An aspartate on a strand of the human myosin-X PH domain offers a negative charge between a polar loop and a helix bearing serines and a phenylalanine. This surface is the target for a 72-residue helical minibinder. Every structure and outcome here is computed, and none comes from measurement.

Target sequence: EALKQGWLHKKGGGSSTLSRRNWKKRWFVLRQSKLMYFENDSEEKLKGTVEVRTAKEIIDNTTKENGIDIIMADRTFHLIAESPEDASQWFSVLSQVHA

Starting binder: MSALERELAVMQHRLRMFLGRFERFLEQMRAQGPTEESREELERYKRKVELIEEQIRKLEEAVERERRQQQQ

A model of the two together, with the target as the first chain:
Amino acid sequence: EALKQGWLHKKGGGSSTLSRRNWKKRWFVLRQSKLMYFENDSEEKLKGTVEVRTAKEIIDNTTKENGIDIIMADRTFHLIAESPEDASQWFSVLSQVHA
Amino acid sequence: MSALERELAVMQHRLRMFLGRFERFLEQMRAQGPTEESREELERYKRKVELIEEQIRKLEEAVERERRQQQQ
Repeated sequence: EALKQGWLHKKGGGSSTLSRRNWKKRWFVLRQSKLMYFENDSEEKLKGTVEVRTAKEIIDNTTKENGIDIIMADRTFHLIAESPEDASQWFSVLSQVHA
Repeated sequence: MSALERELAVMQHRLRMFLGRFERFLEQMRAQGPTEESREELERYKRKVELIEEQIRKLEEAVERERRQQQQ
């Protein structure tokens, strides 16, 4: 049972500079401590998984109003929610899992 | 503690962390003098504080409603 799920924009990953600069819309699902993201809400194509409990910090992004950064040891996930309310809900549930 | 009370506590912590970052930014701005870029960043900090504070006010109201309902 998911703690929260929904669409977020994520700054791209991968090997190319162009891919890393692009914002991608992904379907995010938080189950227990794992934040998974998929190409779409069918959940057929898993694009990645974040173990939230190992994050160094979850913070607000000052560049975007609805932005959340998940700082991991090896990279930072830059996320943008659809609204301030959605951002607050994501921040809350991620922070509770992280604590 | 209720789910709403936990959410409120998390958001209060969020504001505390963000205000700490803001204070350090202000110290840097004061030491180095304002620039076009730092003035823009200042406005982004102010706007984010307002957004977080608004979410906290909404949660405080929700917690108050929950508490009054439990007393009836």

In the starting model, the binder's first helix sets Val10 against target Gln96, Met11 against target Ser88, and Phe18 against target Asp60 and Thr62. Binder Arg14 forms a salt bridge with that aspartate, and binder Arg21 hydrogen-bonds to its backbone. The second helix adds a salt bridge from Lys48 and runs along target Thr62, Thr63, Glu65 and Pro84. Each mutation is in the binder, and each mutant is built from and compared with the template, the best design so far.

Does Lys58His hurt binding? Yes, it is predicted to hurt badly. Binder Lys58, on the second helix, has no lasting contact with the target, yet the mutant cannot be placed reliably. The contacts do not explain this, though histidine's weaker tendency to form helices could play a part.

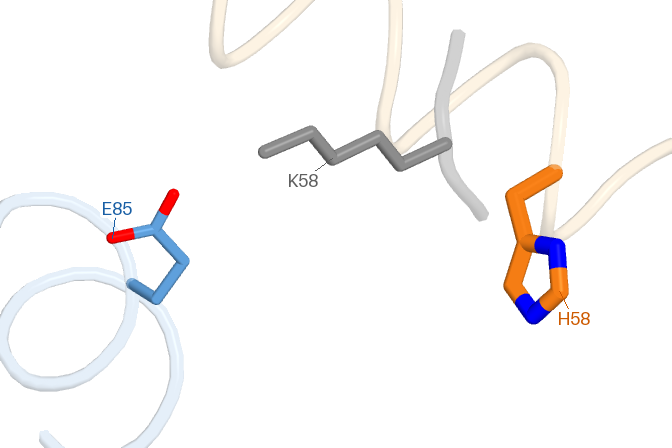
Lys58His near target Glu85, with the old side chain gray, the new one orange and the target blue. Throughout, dashed lines are the polar contacts of just the one model drawn; a bond that most other predictions lack is treated as absent in the text.

True or false: Arg21Lys would boost affinity for the target. False; predicted affinity falls steeply. Binder Arg21 hydrogen-bonds to the backbone of target Asp60, and with lysine no convincing complex forms. Since the charge is retained, arginine's longer reach or its branched hydrogen-bonding tip may be what matters.

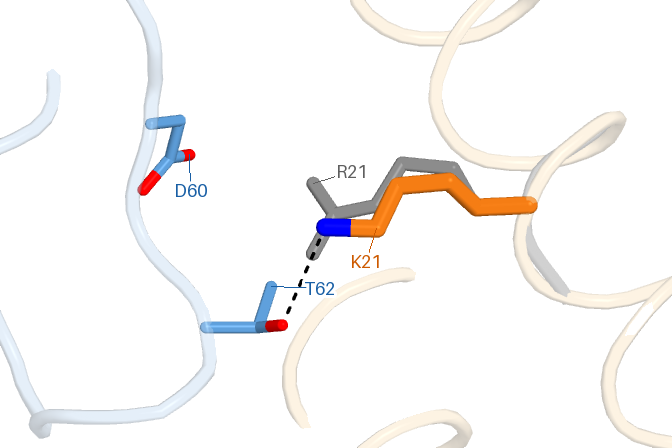
Arg21Lys with target Asp60 and Thr62, the old binder overlaid on the new pose.

Is the mutant combining Met11Gln, Met17Arg and Phe18Asn affinity-enhancing, affinity-reducing or neutral? Affinity-enhancing, by prediction, and it becomes the template. On the first helix, Gln11 hydrogen-bonds to the backbone of target Ser88, where methionine only rested against the residue. Arg17 turns a glancing contact with target Glu57 into a salt bridge. Asn18 hydrogen-bonds to target Asp60 but gives up phenylalanine's contact with target Thr62, to which binder Glu41 also loses its hydrogen bond. Polar partners plausibly suit this polar surface, but no single mutation can take the credit.

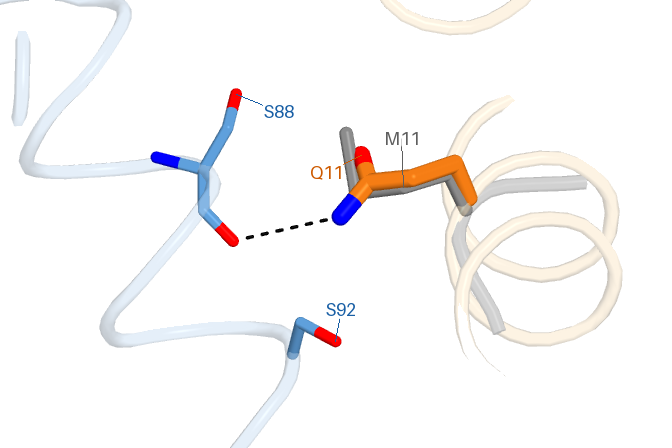
Met11Gln beside target Ser88 and Ser92.

What is Asn18His likely to do to binding? Likely diminish it greatly, the model predicts. Binder Asn18 lies against target Asp60 and hydrogen-bonds to it, whereas the histidine mutant has no dependable position. The ring may present its donors at the wrong angle. Bulk alone is a poor explanation, because the starting design accommodates phenylalanine here.

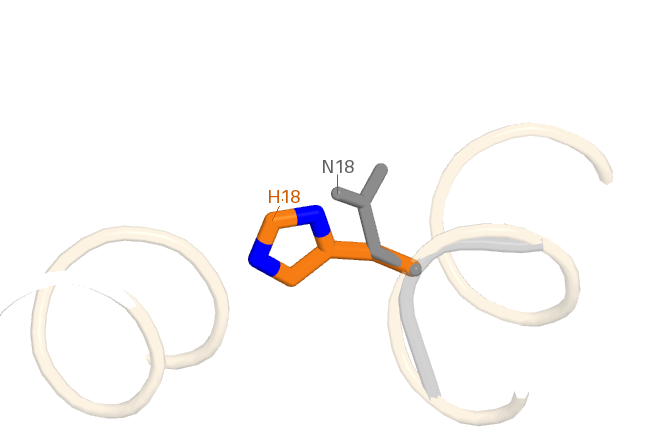
Asn18His, the old binder overlaid on the new pose, with no target residue near enough to draw.

Do Glu41Ser, Tyr45Arg and Gln55Ser together hurt binding? Yes, modelled binding is far weaker. In the template's second helix, Tyr45 leans on target Thr62, Glu41 grazes that threonine, and Gln55 meets target Ser88. The mutant's placement is uncertain. Losing the aromatic cover over the loop could be responsible, but so could shortening the other side chains.

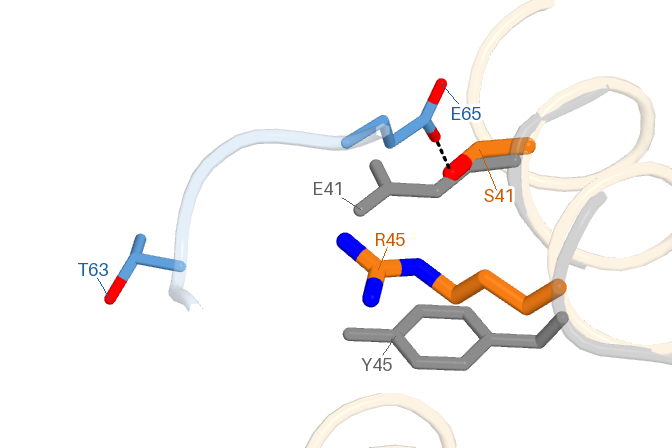
Tyr45Arg and Glu41Ser with target Thr63 and Glu65, the old binder overlaid on the new pose.

True or false: combining Val10Gln, Gln11Leu and Arg21Gln would raise affinity. False; computed affinity drops sharply. Binder Val10 sits against target Ser92 and Gln96, while binder Gln11 and Arg21 hydrogen-bond to the target backbone at Ser88 and Asp60. No credible complex remains after the mutations. Leucine's side chain cannot hydrogen-bond and glutamine is shorter than arginine, so those backbone links may be lost, although the effects cannot be separated.

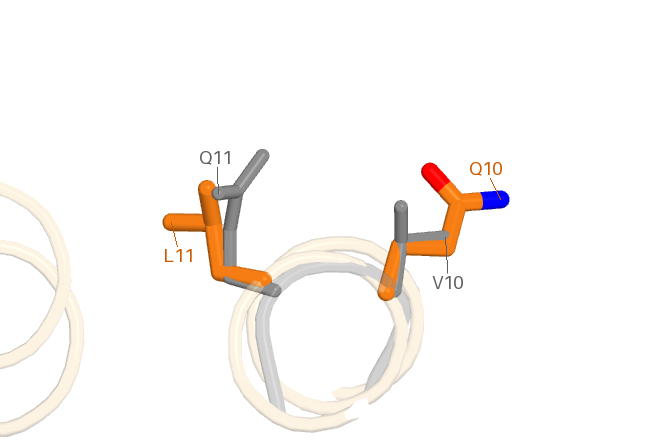
Val10Gln and Gln11Leu, the old binder overlaid on the new pose, with no target residue in drawing range.

Should Lys48Leu be classed as affinity-enhancing, affinity-reducing or neutral? Strongly affinity-enhancing in the prediction, and it is carried forward. Binder Lys48 makes a salt bridge with target Asp60 and a hydrogen bond to the backbone of target Asn61. Leucine surrenders these but stays against the aspartate. Binder Val10 now reaches target Phe91, and binder Glu41 regains its hydrogen bond to target Thr62. Meanwhile target Ser88 loses its backbone bond to binder Gln11 and its contact with binder Gln55.

With binder Arg14 already paired to the aspartate, lysine may add too little to repay the cost of shedding its water. Leucine, which also favors helices, may let the surfaces settle together better.

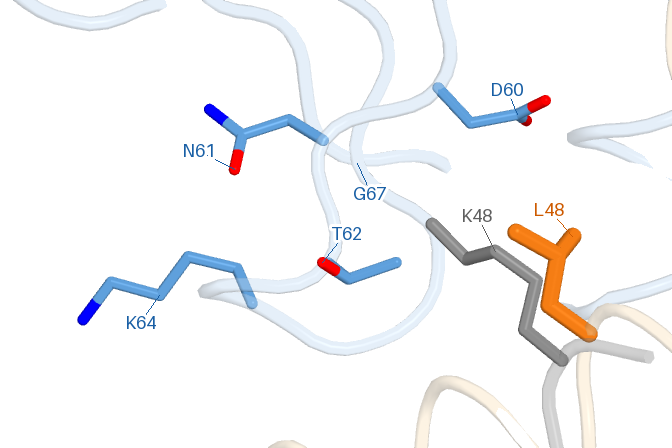
Lys48Leu among target Asp60, Asn61, Thr62, Lys64 and Gly67.

What is Glu7Met likely to do to binding? It is expected to diminish it. Either side chain at this first-helix position only brushes target Ser92 and Gln96. Elsewhere, binder Gln11 gains hydrogen bonding to target Ser88, but binder Arg14 loses its bond to that serine and binder Glu41 lets go of target Thr62. The cost may therefore be indirect, with methionine finding no greasy surface in compensation.

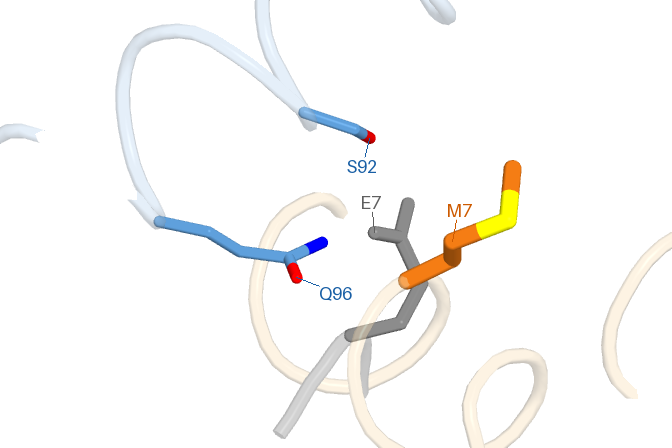
Glu7Met near target Ser92 and Gln96.

Does Leu51Gln hurt binding? No, it is predicted to help, and it joins the template. Both side chains rest on target Pro84 from the second helix, while the hydrogen bond to target Ser88 passes from binder Arg14 to binder Gln11. Glutamine may preserve the proline contact while better suiting polar surroundings, though the contacts offer no clear cause.

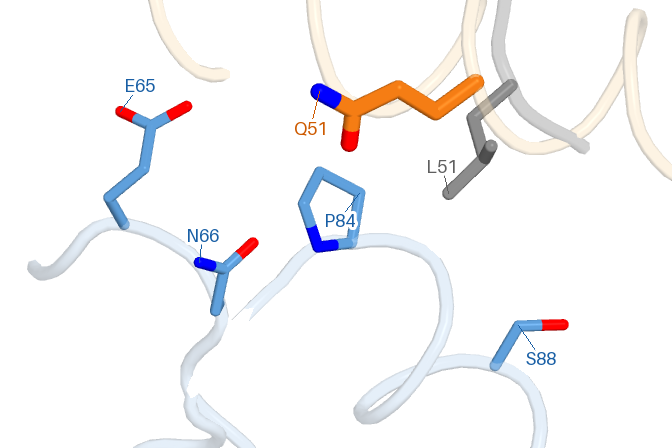
Leu51Gln with target Glu65, Asn66, Pro84 and Ser88.

True or false: Arg14Val would boost affinity. False; predicted affinity goes far down. Binder Arg14 spans the target's strand and helix, pairing its charge with Asp60 and lying against Phe91. The valine mutant finds no reliable fit, probably because a short, uncharged side chain cannot serve both roles.

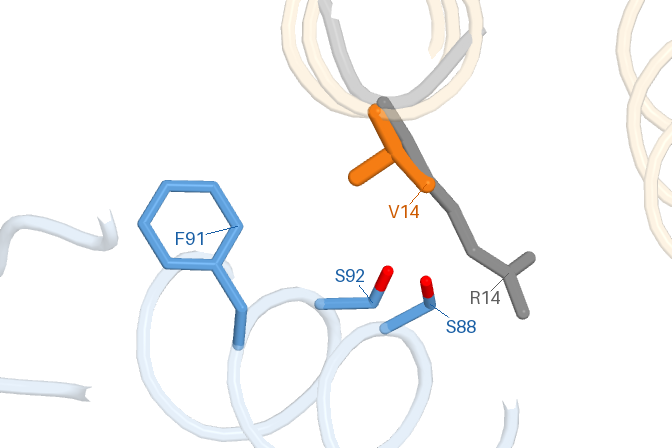
Arg14Val with target Ser88, Phe91 and Ser92, the old binder overlaid on the new pose.

Is the combination of Gln11Leu, Arg14Ser and Arg44Leu affinity-enhancing, affinity-reducing or neutral? Severely affinity-reducing, as computed. In the template, Gln11 hydrogen-bonds to target Ser88 and Arg14 pairs with target Asp60. Binder Arg44 bonds to the backbone of target Thr62 and lies along the loop from Thr63 to Glu65. The mutant cannot be docked with confidence. Given the valine result, losing Arg14 might suffice, so this says little about Arg44 alone.

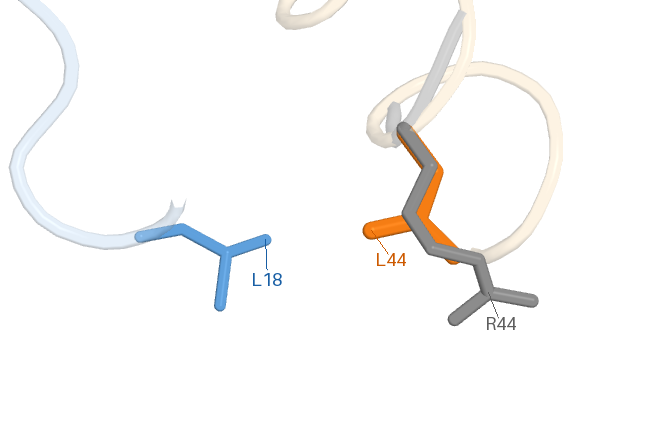
Arg44Leu with target Leu18, the old binder overlaid on the new pose.

What are Arg47His, Leu48Ala and Gln51Leu together likely to do? Likely diminish modelled binding by a wide margin. Binder Arg47 has a salt bridge with target Glu65, which histidine merely skims. Ala48 has no stable contact where leucine meets target Asp60, and Leu51 still touches target Pro84. Shorter side chains probably loosen the second helix's hold, and Gln51Leu reverses an earlier gain, but the share of each is unknown.

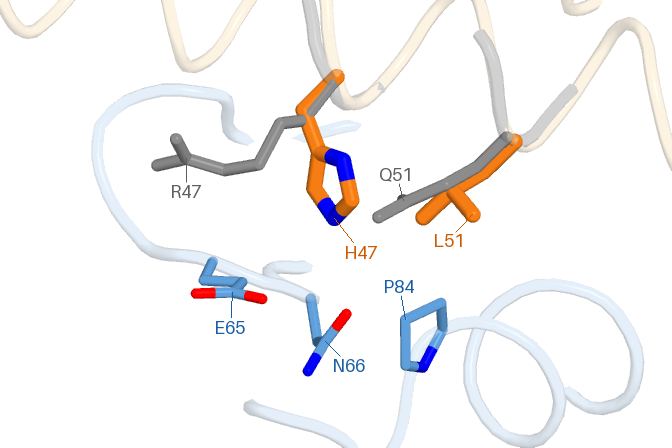
Gln51Leu and Arg47His with target Glu65, Asn66 and Pro84.

Do Arg14Pro, Asn18Phe and Leu48Lys hurt binding? Yes, the predicted loss is large. All three template residues touch target Asp60, and replacing them leaves no trustworthy arrangement of the complex. Proline removes the arginine's salt bridge and is liable to distort the first helix. It is a reasonable suspect, since Phe18 and Lys48 occur in the starting binder, but it is not tested alone.

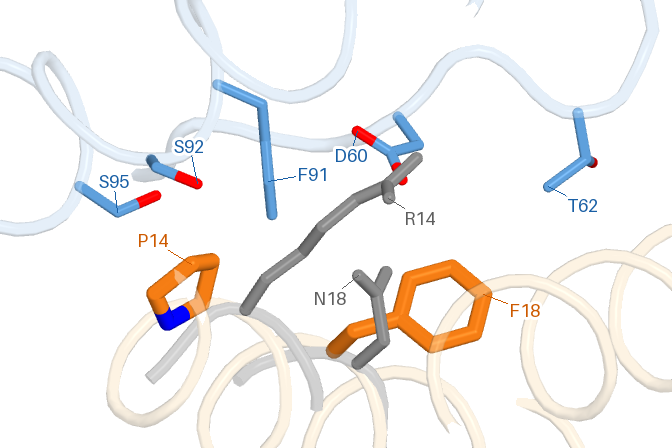
Arg14Pro and Asn18Phe with target Asp60, Thr62 and Phe91, the old binder overlaid on the new pose.

True or false: Val10Gln alone would increase affinity. False; affinity goes down in the model. Binder Val10 nestles against target Phe91, Ser92 and Gln96. Glutamine instead meets target Ser95 and Gln96, and binder Gln11 loses a hydrogen bond to target Ser88. A compact nonpolar side chain seems the better neighbor for the aromatic ring.

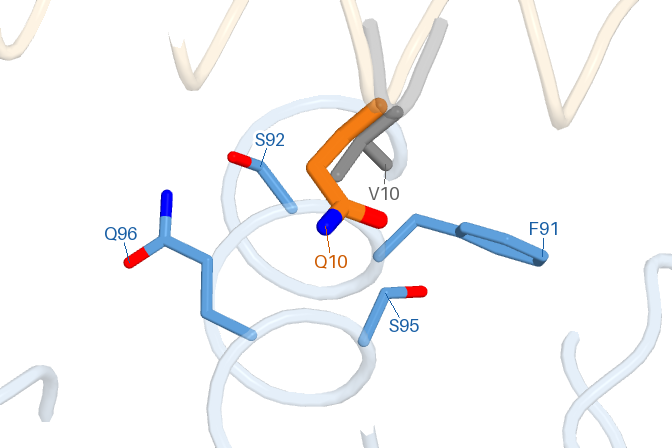
Val10Gln with target Phe91, Ser92, Ser95 and Gln96.

Does Arg14Phe count as affinity-enhancing, affinity-reducing or neutral? Affinity-reducing, with a steep predicted decline. Phenylalanine could in principle preserve arginine's contact with target Phe91, but it cannot form the salt bridge with target Asp60, and the mutant has no well-defined placement. Together with valine, this suggests that hydrophobic contact, small or large, cannot replace the charge.

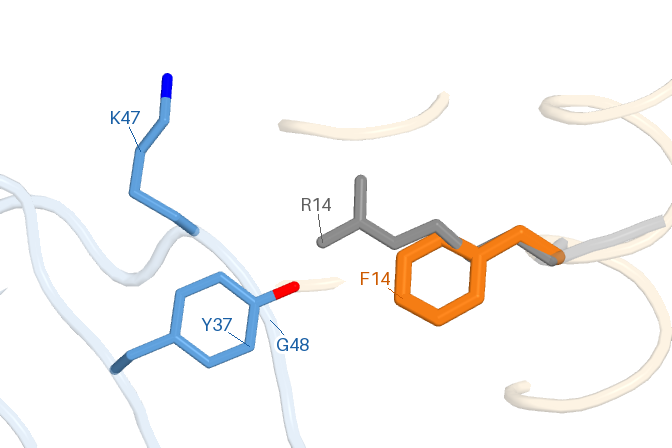
Arg14Phe with target Tyr37, Lys47 and Gly48, the old binder overlaid on the new pose.

What is Leu48Lys by itself likely to do to binding? It is predicted to diminish it greatly. Lysine restores its salt bridge with target Asp60, but binder Val10 loses contact with target Gln96, binder Gln11 loses a bond to target Ser88, and binder Glu41 sits less snugly on target Thr62. The reversal supports the inference that this ion pair costs more than it returns.

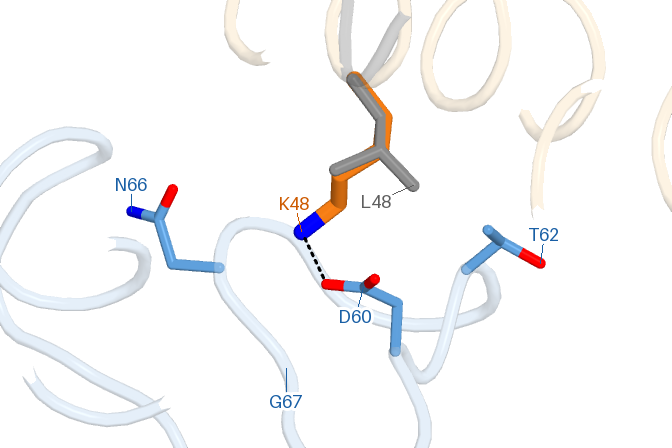
Leu48Lys with target Asp60, Thr62, Asn66 and Gly67.

Do Gln11Met, Asn18Phe and Tyr45Met hurt binding? No, computed binding is essentially unchanged, and the template stays. Binder Met11 trades hydrogen bonding with target Ser88 for contact with target Ser92. Binder Phe18 leaves target Asp60 for Thr62, which binder Met45 touches as tyrosine did. Binder Arg14 also regains its bond to target Ser88. Nonpolar contact may offset the lost polar links, though individual gains and losses could be hidden.

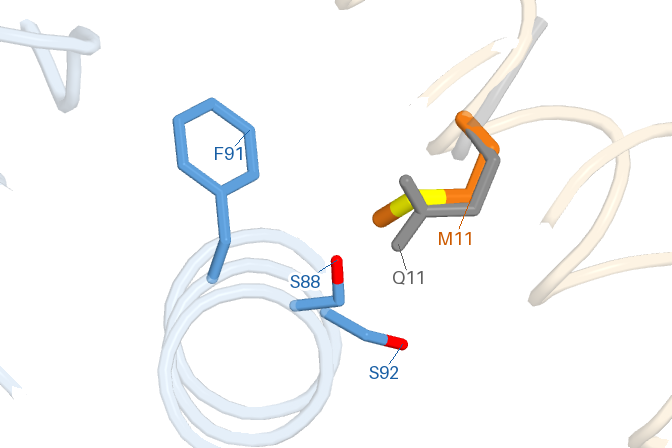
Gln11Met with target Ser88, Phe91 and Ser92.

The best design overall carries Met11Gln, Met17Arg, Phe18Asn, Lys48Leu and Leu51Gln. Its interface is modelled with confidence, and it is predicted to bind far better than the start.

Final binder: MSALERELAVQQHRLRRNLGRFERFLEQMRAQGPTEESREELERYKRLVEQIEEQIRKLEEAVERERRQQQQ

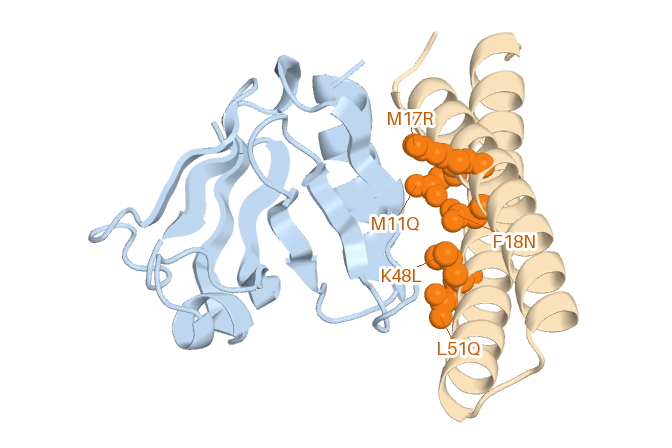
The final complex, with the target pale blue, the binder pale orange and side chains that differ from the start as orange spheres.

The predictions favor a binder organized around target Asp60. That means arginine at binder position 14 to pair with it and reach target Phe91, arginine at 21 for its backbone, and leucine at 48 alongside. Toward the target's helix, they favor a compact valine at binder position 10 and glutamine at 51. Binder Arg17 and Arg47 complement target Glu57 and Glu65, while binder Glu41, Arg44 and Tyr45 hold the loop around target Thr62, although these positions change only in combinations. Binder Gln11 and Asn18 supply hydrogen bonds, but methionine and phenylalanine do about as well when accompanied by Met45.

In the binder, the predictions argue against replacing Arg14, shortening Arg21, and placing lysine at 48, histidine at 18 or 58, glutamine at 10 or methionine at 7. They favor judging each new salt bridge by how well the rest of the interface fits around it.